A binder for this site has two kinds of chemistry to satisfy. One helix of the target presents a cluster of tyrosines, while a neighboring helix and loop present arginines and lysine, so the binder must cover aromatic rings without stranding the charges nearby. The target is an N-acetylglutamate synthase-like GNAT family acetyltransferase from Kaistia, or possibly one domain of it. Every structure and change in binding described here comes from computation, not experiment.

Target sequence: MEIEFSDFDHYARTVAAYYGLSGIAIRNATKADFPRLAEMQVGALCATGRDIYGAGKIKRYVERHLRQTLHLCSLPTFFVATKGNEVIGSGGWSRIPTAQGRELPCAVCFYVDPRFARRGVGRSLLAITETSARKSRVGILSAFAPLHGADLFRSSGYSASDILPLDLGDDYSMDLLVMRKRLTA

The starting design, a 93-residue minibinder: MSKAEKLLLELAAVLEKYLKGVKTDEEAAEAFRELVGEVKKKFASLVKKAKEEDEDGFNDALDKVEEKLEKKYSSSYAEFIVDFLYFAINKVL

The two are predicted to dock like this:
Amino acid sequence: MEIEFSDFDHYARTVAAYYGLSGIAIRNATKADFPRLAEMQVGALCATGRDIYGAGKIKRYVERHLRQTLHLCSLPTFFVATKGNEVIGSGGWSRIPTAQGRELPCAVCFYVDPRFARRGVGRSLLAITETSARKSRVGILSAFAPLHGADLFRSSGYSASDILPLDLGDDYSMDLLVMRKRLTA
Amino acid sequence: MSKAEKLLLELAAVLEKYLKGVKTDEEAAEAFRELVGEVKKKFASLVKKAKEEDEDGFNDALDKVEEKLEKKYSSSYAEFIVDFLYFAINKVL
Repeated sequence: MEIEFSDFDHYARTVAAYYGLSGIAIRNATKADFPRLAEMQVGALCATGRDIYGAGKIKRYVERHLRQTLHLCSLPTFFVATKGNEVIGSGGWSRIPTAQGRELPCAVCFYVDPRFARRGVGRSLLAITETSARKSRVGILSAFAPLHGADLFRSSGYSASDILPLDLGDDYSMDLLVMRKRLTA
Repeated sequence: MSKAEKLLLELAAVLEKYLKGVKTDEEAAEAFRELVGEVKKKFASLVKKAKEEDEDGFNDALDKVEEKLEKKYSSSYAEFIVDFLYFAINKVL
């Protein structure tokens, strides 16, 4: 049976319209999106992260995220927001291996082009991500957010539980906020 | 039929009313806003209580509502309604 592309796409367009996002589409990412995703994510991370963490930490963090983003472009759970041909936002979820050998469902790689910040792009991507995760029976969705990136999750009902010092090598570390939301209760 | 299922069917009927005659994404978004308002105003405590009484059963109730709507309408419409019910409830709670 063909999954009607219009069902989820129609829902995604309606969510975007709910947040007032005229001329913006949300769809699954593809590998063809990666060059524009990389450019947008570097821009978004550098816009405020450099002032909070410093250029060295942000550079190392960006490199890690670009490798992750390339992998995510092949998953049905990773989305982009576009205006015309330009990618202006990204976000999705995947199962991330933990040191304990379990897989943790996580919201991943949420970035919005600063020119479109605070206009509902991030909230739309997250709402669609949470619907996708719920349909896969994810009960709790976790996020590991840079300190300057936590507002999206907090305003969307995520609760902070811990700070994780992410090791970036060469005595660099970057504090990430560990946040969680129960999707099914 | 569970309390959660009965409540979600009632919310689905409310949304169906607001979607009647809707032809554009903007009109559908207005139906979303109306449903979110109804959930906040009339249903928030009932939905919260139903979820607390049977946390695992709430997703099952959504699936059952989707099955009933699919039999009455179509799979695409049923899925759209249920995804939107989840969105509205999640937005409020």

The binder meets the target with helices 2, 3 and 4. Each new design is made from the current lead, initially this starting sequence, and compared with it. Edited residues always belong to the binder.

Q: Asp60 has no steady contact, Glu79 pairs with target Lys135 near the like-charged Asp7, and Asp83 pairs with target Arg134 and Lys135. What does Asp60Pro/Glu79Asn/Asp83Ala do?

A: It is predicted to destabilize the complex, and no reliable binding pose emerges. Lost salt bridges and a proline inside helix 3 are both plausible causes.

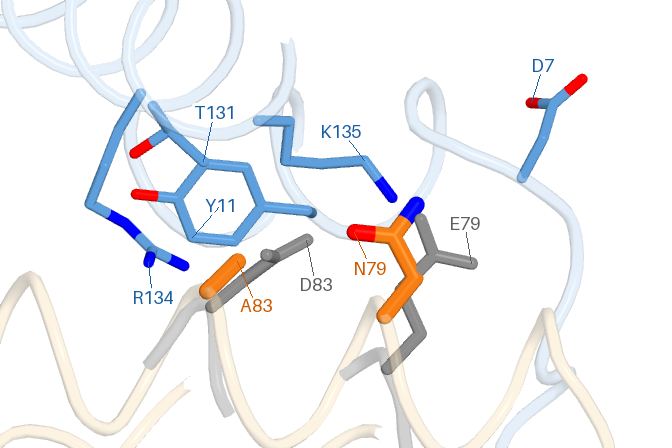
Asp83Ala and Glu79Asn near target Asp7, Arg134 and Lys135, with old side chains gray, new ones orange and target residues blue. These views use one predicted model apiece and draw its polar contacts as dashes; only those that persist from model to model count as bonds in the text.

Q: Arg33 hydrogen-bonds to the backbone of target Ala17 and Tyr18, Asp63 pairs with target Arg137, and Phe87 nestles among target Tyr11, Val15, Tyr18, Tyr19 and Ala127. How does Arg33Ile/Asp63Ile/Phe87Val fare?

A: The prediction is very harmful, with the binder's placement uncertain. Isoleucine can replace neither polar interaction, and valine probably underfills the ring's space.

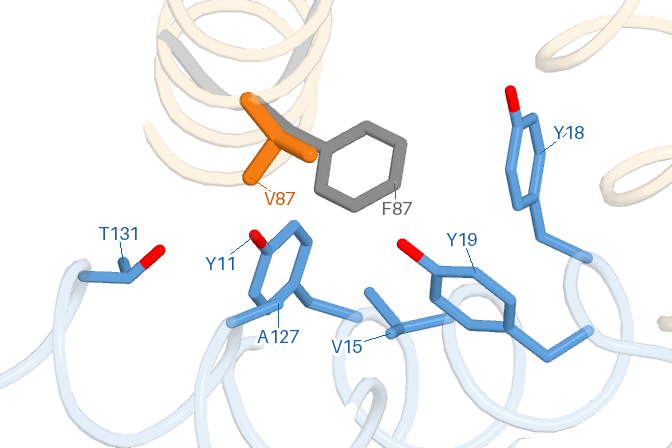
Phe87Val overlaid on the earlier pose, among target Tyr11, Val15, Tyr18 and Tyr19.

Q: Phe80, on helix 4, rests against target His10. What happens with Phe80Arg alone?

A: This is predicted to be harmful and yields no dependable pose. A flexible cation is probably a poor substitute for a flat ring against the histidine.

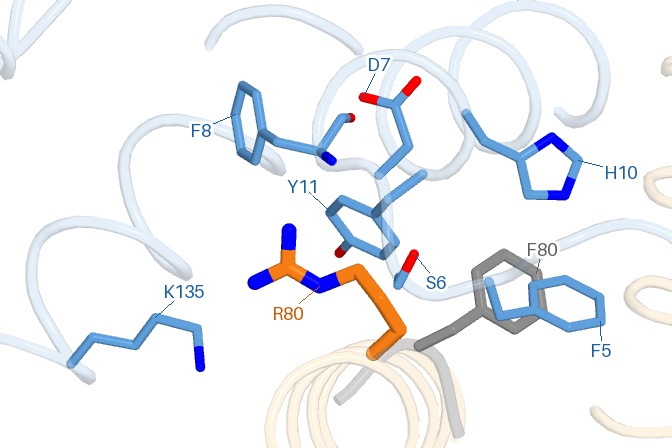
Phe80Arg near target Phe5, His10 and Tyr11.

Q: Lys6 has no steady contact, Glu55 touches target Ala185, and Tyr86 lies against target Arg134 while hydrogen-bonding to the Leu183 backbone. What about Lys6Glu/Glu55Leu/Tyr86Lys?

A: Strong destabilization is predicted, without a settled pose. Trading the ring for a positive charge beside an arginine is one suspect among the three edits.

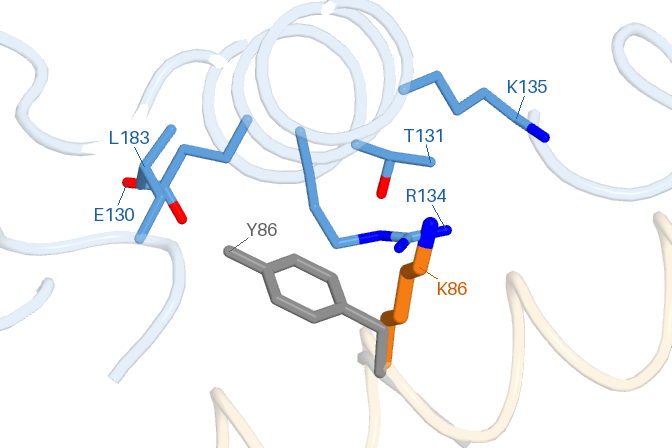
Tyr86Lys overlaid on the earlier pose, near target Arg134 and Leu183.

Q: Asn59 touches target Thr184, while Asp63 and Glu79 pair with target Arg137 and Lys135. What comes of Asn59Leu/Asp63Pro/Glu79Asn?

A: The set is predicted to be very harmful, and the docking is unresolved. Two acids disappear, and proline, lacking a backbone NH, may disrupt helix 3.

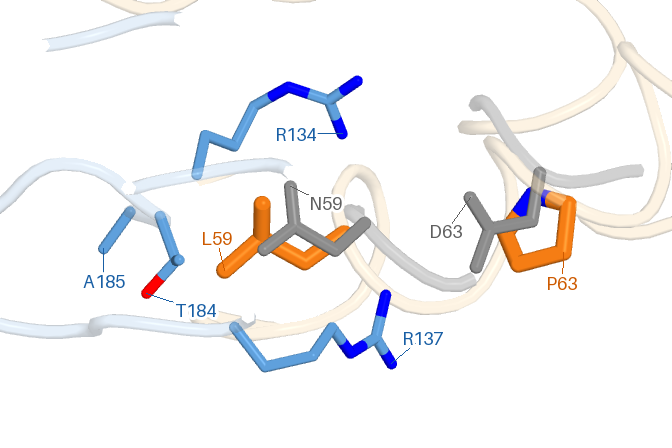
Asn59Leu and Asp63Pro overlaid on the earlier pose, near target Arg137 and Thr184.

Q: Asp25, on helix 2, forms a salt bridge with target Arg13. How does Asp25Gln compare?

A: It is predicted to destabilize the complex, leaving the pose in doubt. Glutamine is polar but neutral, so this single edit suggests that the charge matters.

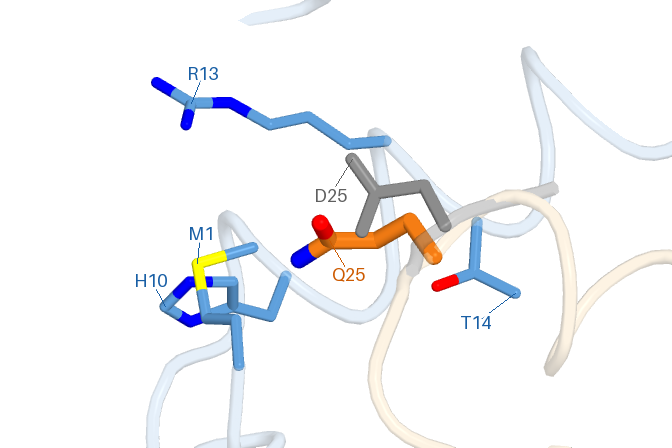
Asp25Gln near target His10, Arg13 and Thr14.

Q: Ala28 grazes target His10 and Thr14, Val36 touches target Tyr18, and Glu55 touches target Ala185. What is the effect of Ala28Leu/Val36Tyr/Glu55Asn?

A: Considerable harm is predicted, and no convincing arrangement appears. Two larger side chains on helix 2 may crowd the target helix, though that is a guess.

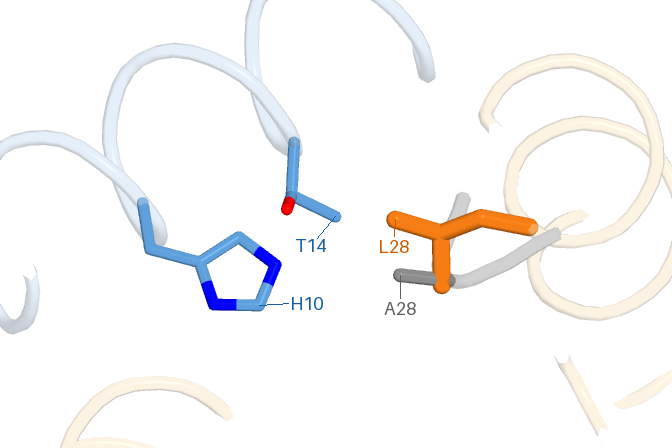
Ala28Leu overlaid on the earlier pose, beside target His10 and Thr14.

Q: Ala29 sits against target Ala17 and Tyr18, Asp63 pairs with target Arg137, and Phe87 occupies the tyrosine cluster. What does Ala29Phe/Asp63Asn/Phe87Glu give?

A: The modelled complex is greatly destabilized and has no trustworthy pose. Burying a carboxylate among nonpolar groups is usually costly, and the added bulk and lost salt bridge could contribute.

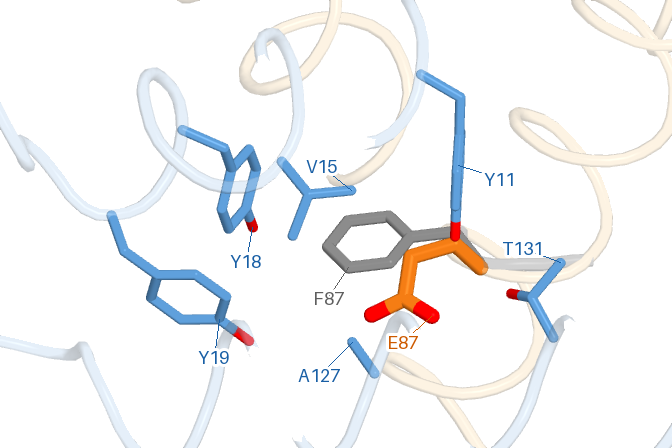
Phe87Glu overlaid on the earlier pose, among target Tyr11, Val15, Tyr18 and Tyr19.

Q: Phe32 covers target Tyr11, Thr14 and Tyr18, Glu55 touches target Ala185, and Glu79 pairs with target Lys135. How about Phe32Arg/Glu55Lys/Glu79Ile?

A: This is predicted to be highly harmful, with no clear docking. It places a charge in a largely nonpolar contact and makes the binder more positive opposite a basic surface, either of which could hurt.

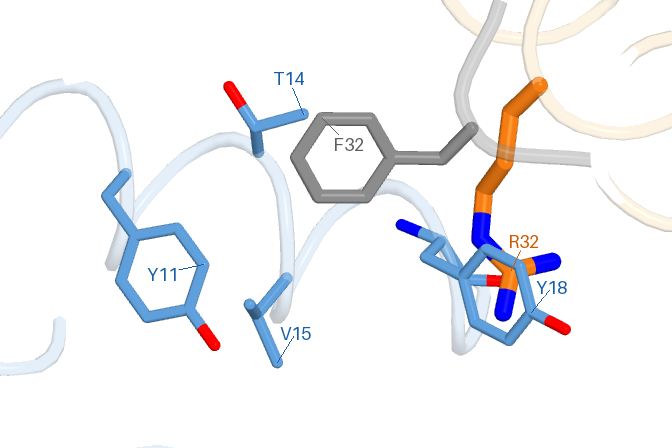
Phe32Arg overlaid on the earlier pose, near target Tyr11, Thr14 and Tyr18.

Q: Asp60 has no steady partner, Ser76 hydrogen-bonds to target Asp7, and Glu79 lies between target Asp7 and Lys135. What follows from Asp60Ile/Ser76Ala/Glu79Asp?

A: The edits are predicted to destabilize the complex severely, and the pose is uncertain. Alanine lacks the hydroxyl, and the shorter acid may struggle to reach the lysine.

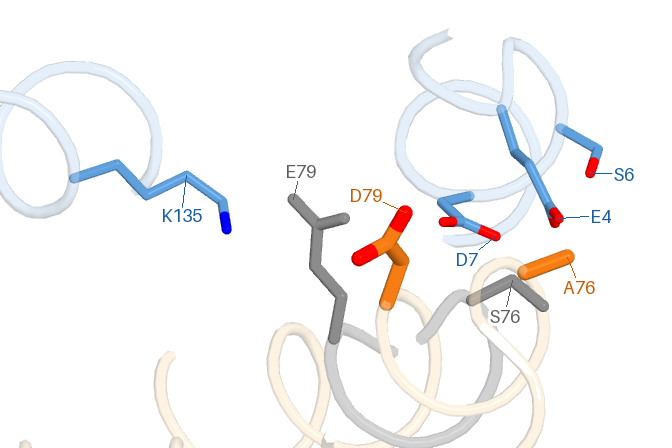
Glu79Asp and Ser76Ala overlaid on the earlier pose, near target Asp7 and Lys135.

Q: Glu26 brushes target Ala17, Phe32 covers target Tyr11, Thr14 and Tyr18, and Asp63 pairs with target Arg137. How does Glu26Phe/Phe32Val/Asp63Tyr do?

A: A large destabilization is predicted, with no credible pose. Valine may be too short here, but the simultaneous loss of a salt bridge clouds that reading.

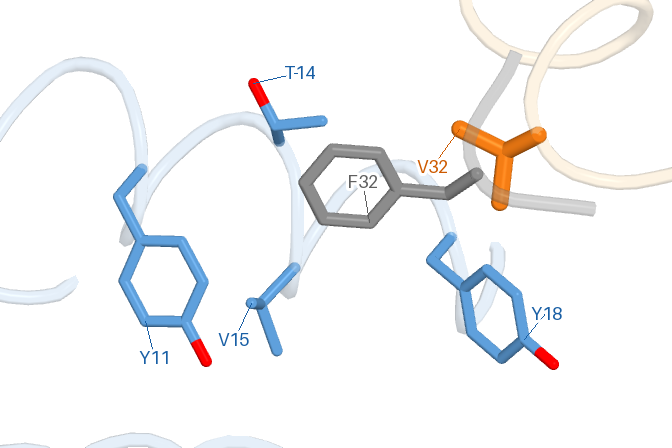
Phe32Val overlaid on the earlier pose, near target Tyr11, Thr14 and Tyr18.

Q: Tyr86 contacts target Arg134 and Leu183. What does Tyr86Glu do by itself?

A: It is predicted to be very harmful, and the binder finds no definite position. An acid beside an arginine looks attractive, but this result and the earlier lysine design suggest that the ring's packing and hydrogen bond matter more than charge.

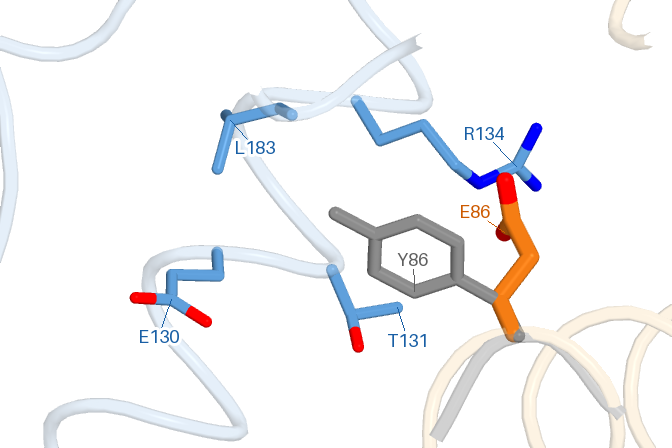
Tyr86Glu overlaid on the earlier pose, near target Glu130, Arg134 and Leu183.

Q: Phe32 and Phe87 both lie against the target's tyrosines, and Phe84 just grazes target Tyr11. What results from Phe32Tyr/Phe84Arg/Phe87Ile?

A: The combination is predicted to be strongly destabilizing and gives no reliable structure. It may bury new polar groups, and isoleucine cannot reproduce a ring's flat face.

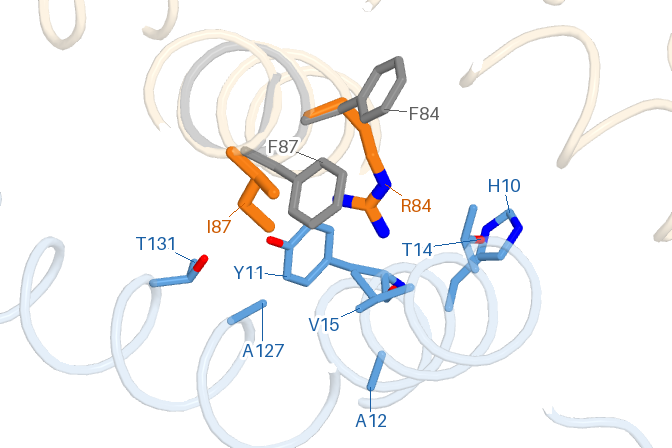
Phe87Ile and Phe84Arg overlaid on the earlier pose, near target Tyr11, Thr14 and Val15.

Q: Arg33 lies along target Tyr18 and hydrogen-bonds to the backbone there and at Ala17. What happens with Arg33Leu?

A: This one edit is predicted to do major harm, leaving the pose undetermined. Arginine probably caps free carbonyls near the end of the target helix, which neither leucine nor the earlier isoleucine can do.

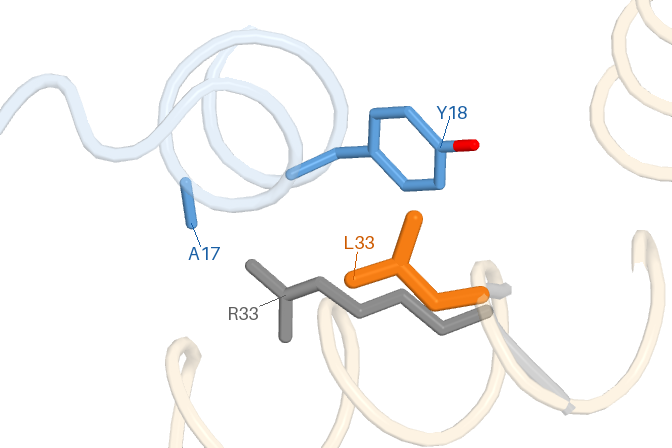
Arg33Leu overlaid on the earlier pose, beside target Ala17 and Tyr18.

Q: Phe80 leans on target His10. What does Phe80Tyr do?

A: It is predicted to stabilize the complex and becomes the current lead. Tyr80 contacts target Phe5, His10 and Tyr11 and hydrogen-bonds to Thr14. Unlike arginine, it keeps the ring, and its hydroxyl probably anchors it. Elsewhere, binder Asn59 and Ser76 gain hydrogen bonds, Lys51 loses one, and Glu79 no longer sits close to target Asp7.

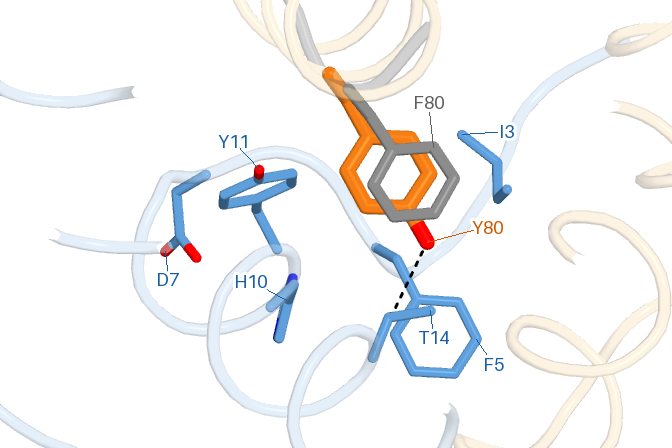
Phe80Tyr among target Phe5, His10, Tyr11 and Thr14.

Q: In the current lead, Phe32 touches target Tyr18, Asn59 contacts target Arg134 and Thr184, and Asn90 hydrogen-bonds to target Glu130 and Lys181. How does Phe32Leu/Asn59Tyr/Asn90Ser fare?

A: The trio is predicted to be helpful, and all three edits carry forward. Leu32 still meets target Tyr18, Tyr59 spreads along the target loop from Arg182 to Ala185, and Ser90 only skims target Lys181. Binder Asp56 also gains a salt bridge to target Arg182. The broader loop contact may outweigh the lost hydrogen bonds, but no edit is tested alone.

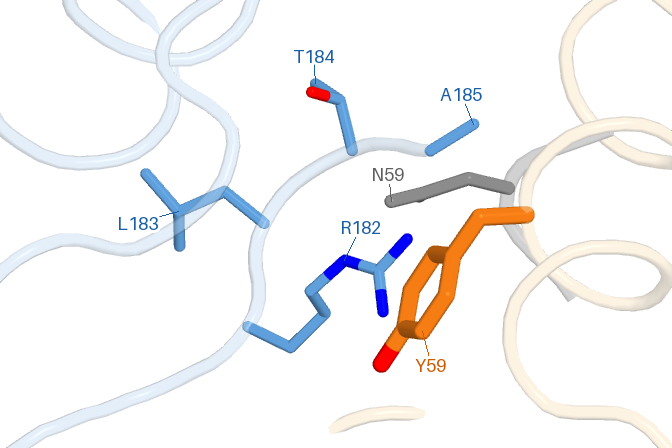
Asn59Tyr beside target Arg182 through Ala185, with the old binder overlaid on the new pose.

Q: Asp25 pairs with target Arg13, Ala28 now touches target Thr14, and Asp83 pairs with target Arg134 and Lys135. What about Asp25Trp/Ala28Gln/Asp83Gln?

A: It is predicted to destabilize the complex greatly, so the current lead stays. Trp25 still touches target Arg13, Gln83 still touches target Tyr11 and Thr131, and Gln28 gains a hydrogen bond to target His10. The salt bridges at 25 and 83 are gone, however, and neutral contacts probably cannot replace them.

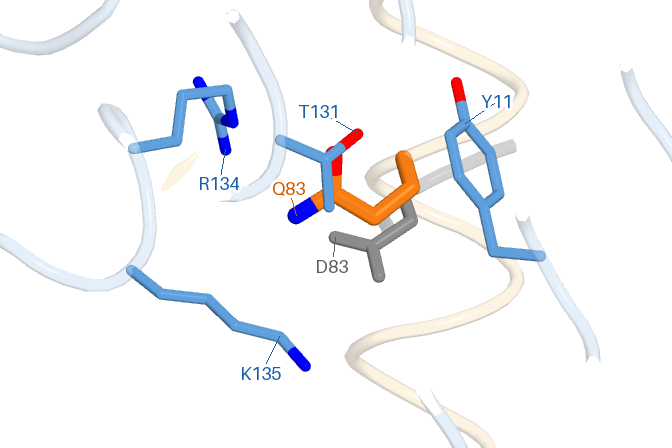
Asp83Gln near target Tyr11, Thr131, Arg134 and Lys135.

Q: Gly37 has no steady contact, Glu55 now pairs with target Arg182, and Phe84 rests on target Tyr11 and Thr14. What does Gly37Lys/Glu55Ser/Phe84Val do?

A: Stabilization is predicted, and this design becomes the current lead. Lys37 has no steady partner, Ser55 grazes target Thr184, and Val84 keeps the contact with target Tyr11. Binder Tyr59 now lies against target Arg134 and Arg137 and hydrogen-bonds to the Val138 backbone, while the salt bridges from 55 and 56 to target Arg182 disappear. The contacts do not clearly explain the gain, though the repositioned tyrosine may help, as may replacing a helical glycine.

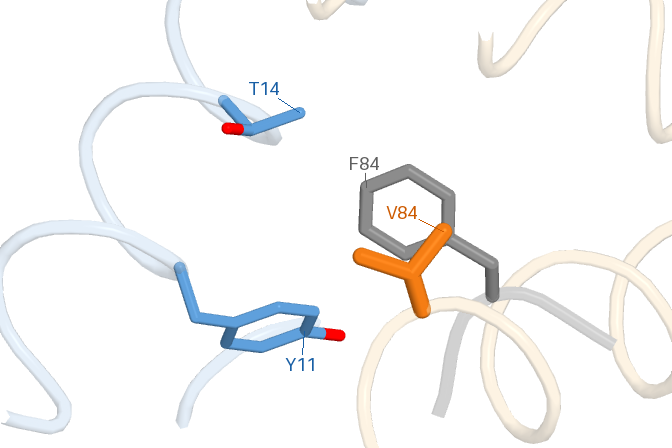
Phe84Val beside target Tyr11 and Thr14.

That design is the best overall. It carries Phe32Leu/Gly37Lys/Glu55Ser/Asn59Tyr/Phe80Tyr/Phe84Val/Asn90Ser and is predicted to form a far more stable complex than the start, with a confidently modelled interface.

Final sequence: MSKAEKLLLELAAVLEKYLKGVKTDEEAAEALRELVKEVKKKFASLVKKAKEEDSDGFYDALDKVEEKLEKKYSSSYAEYIVDVLYFAISKVL

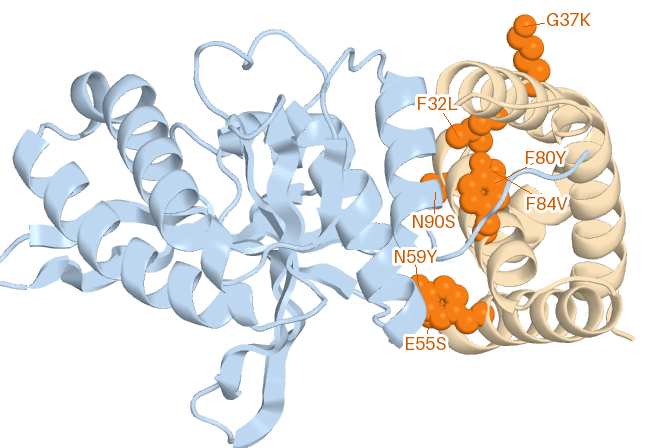
The final complex, with the target pale blue, the binder pale orange and side chains that differ from the start as orange spheres.

What this target wants, as far as the predictions go, is rings and acids in specific places. Single edits favor tyrosine at binder position 80 against target His10, Tyr11 and Thr14, tyrosine at 86 against target Arg134, arginine at 33 for the target backbone at Ala17 and Tyr18, and aspartate at 25 for target Arg13.

On the weaker evidence of grouped edits, the predictions favor phenylalanine at 87 in the target's tyrosine cluster, tyrosine at 59 by the target's arginines and terminal loop, and acids at 63, 79 and 83 facing target Arg137, Lys135 and Arg134. Leucine at 32 and valine at 84 appear to provide enough nonpolar cover. The predictions argue against neutralizing those key acids, putting charges in place of the interface rings, shrinking Phe87, and adding proline to helix 3.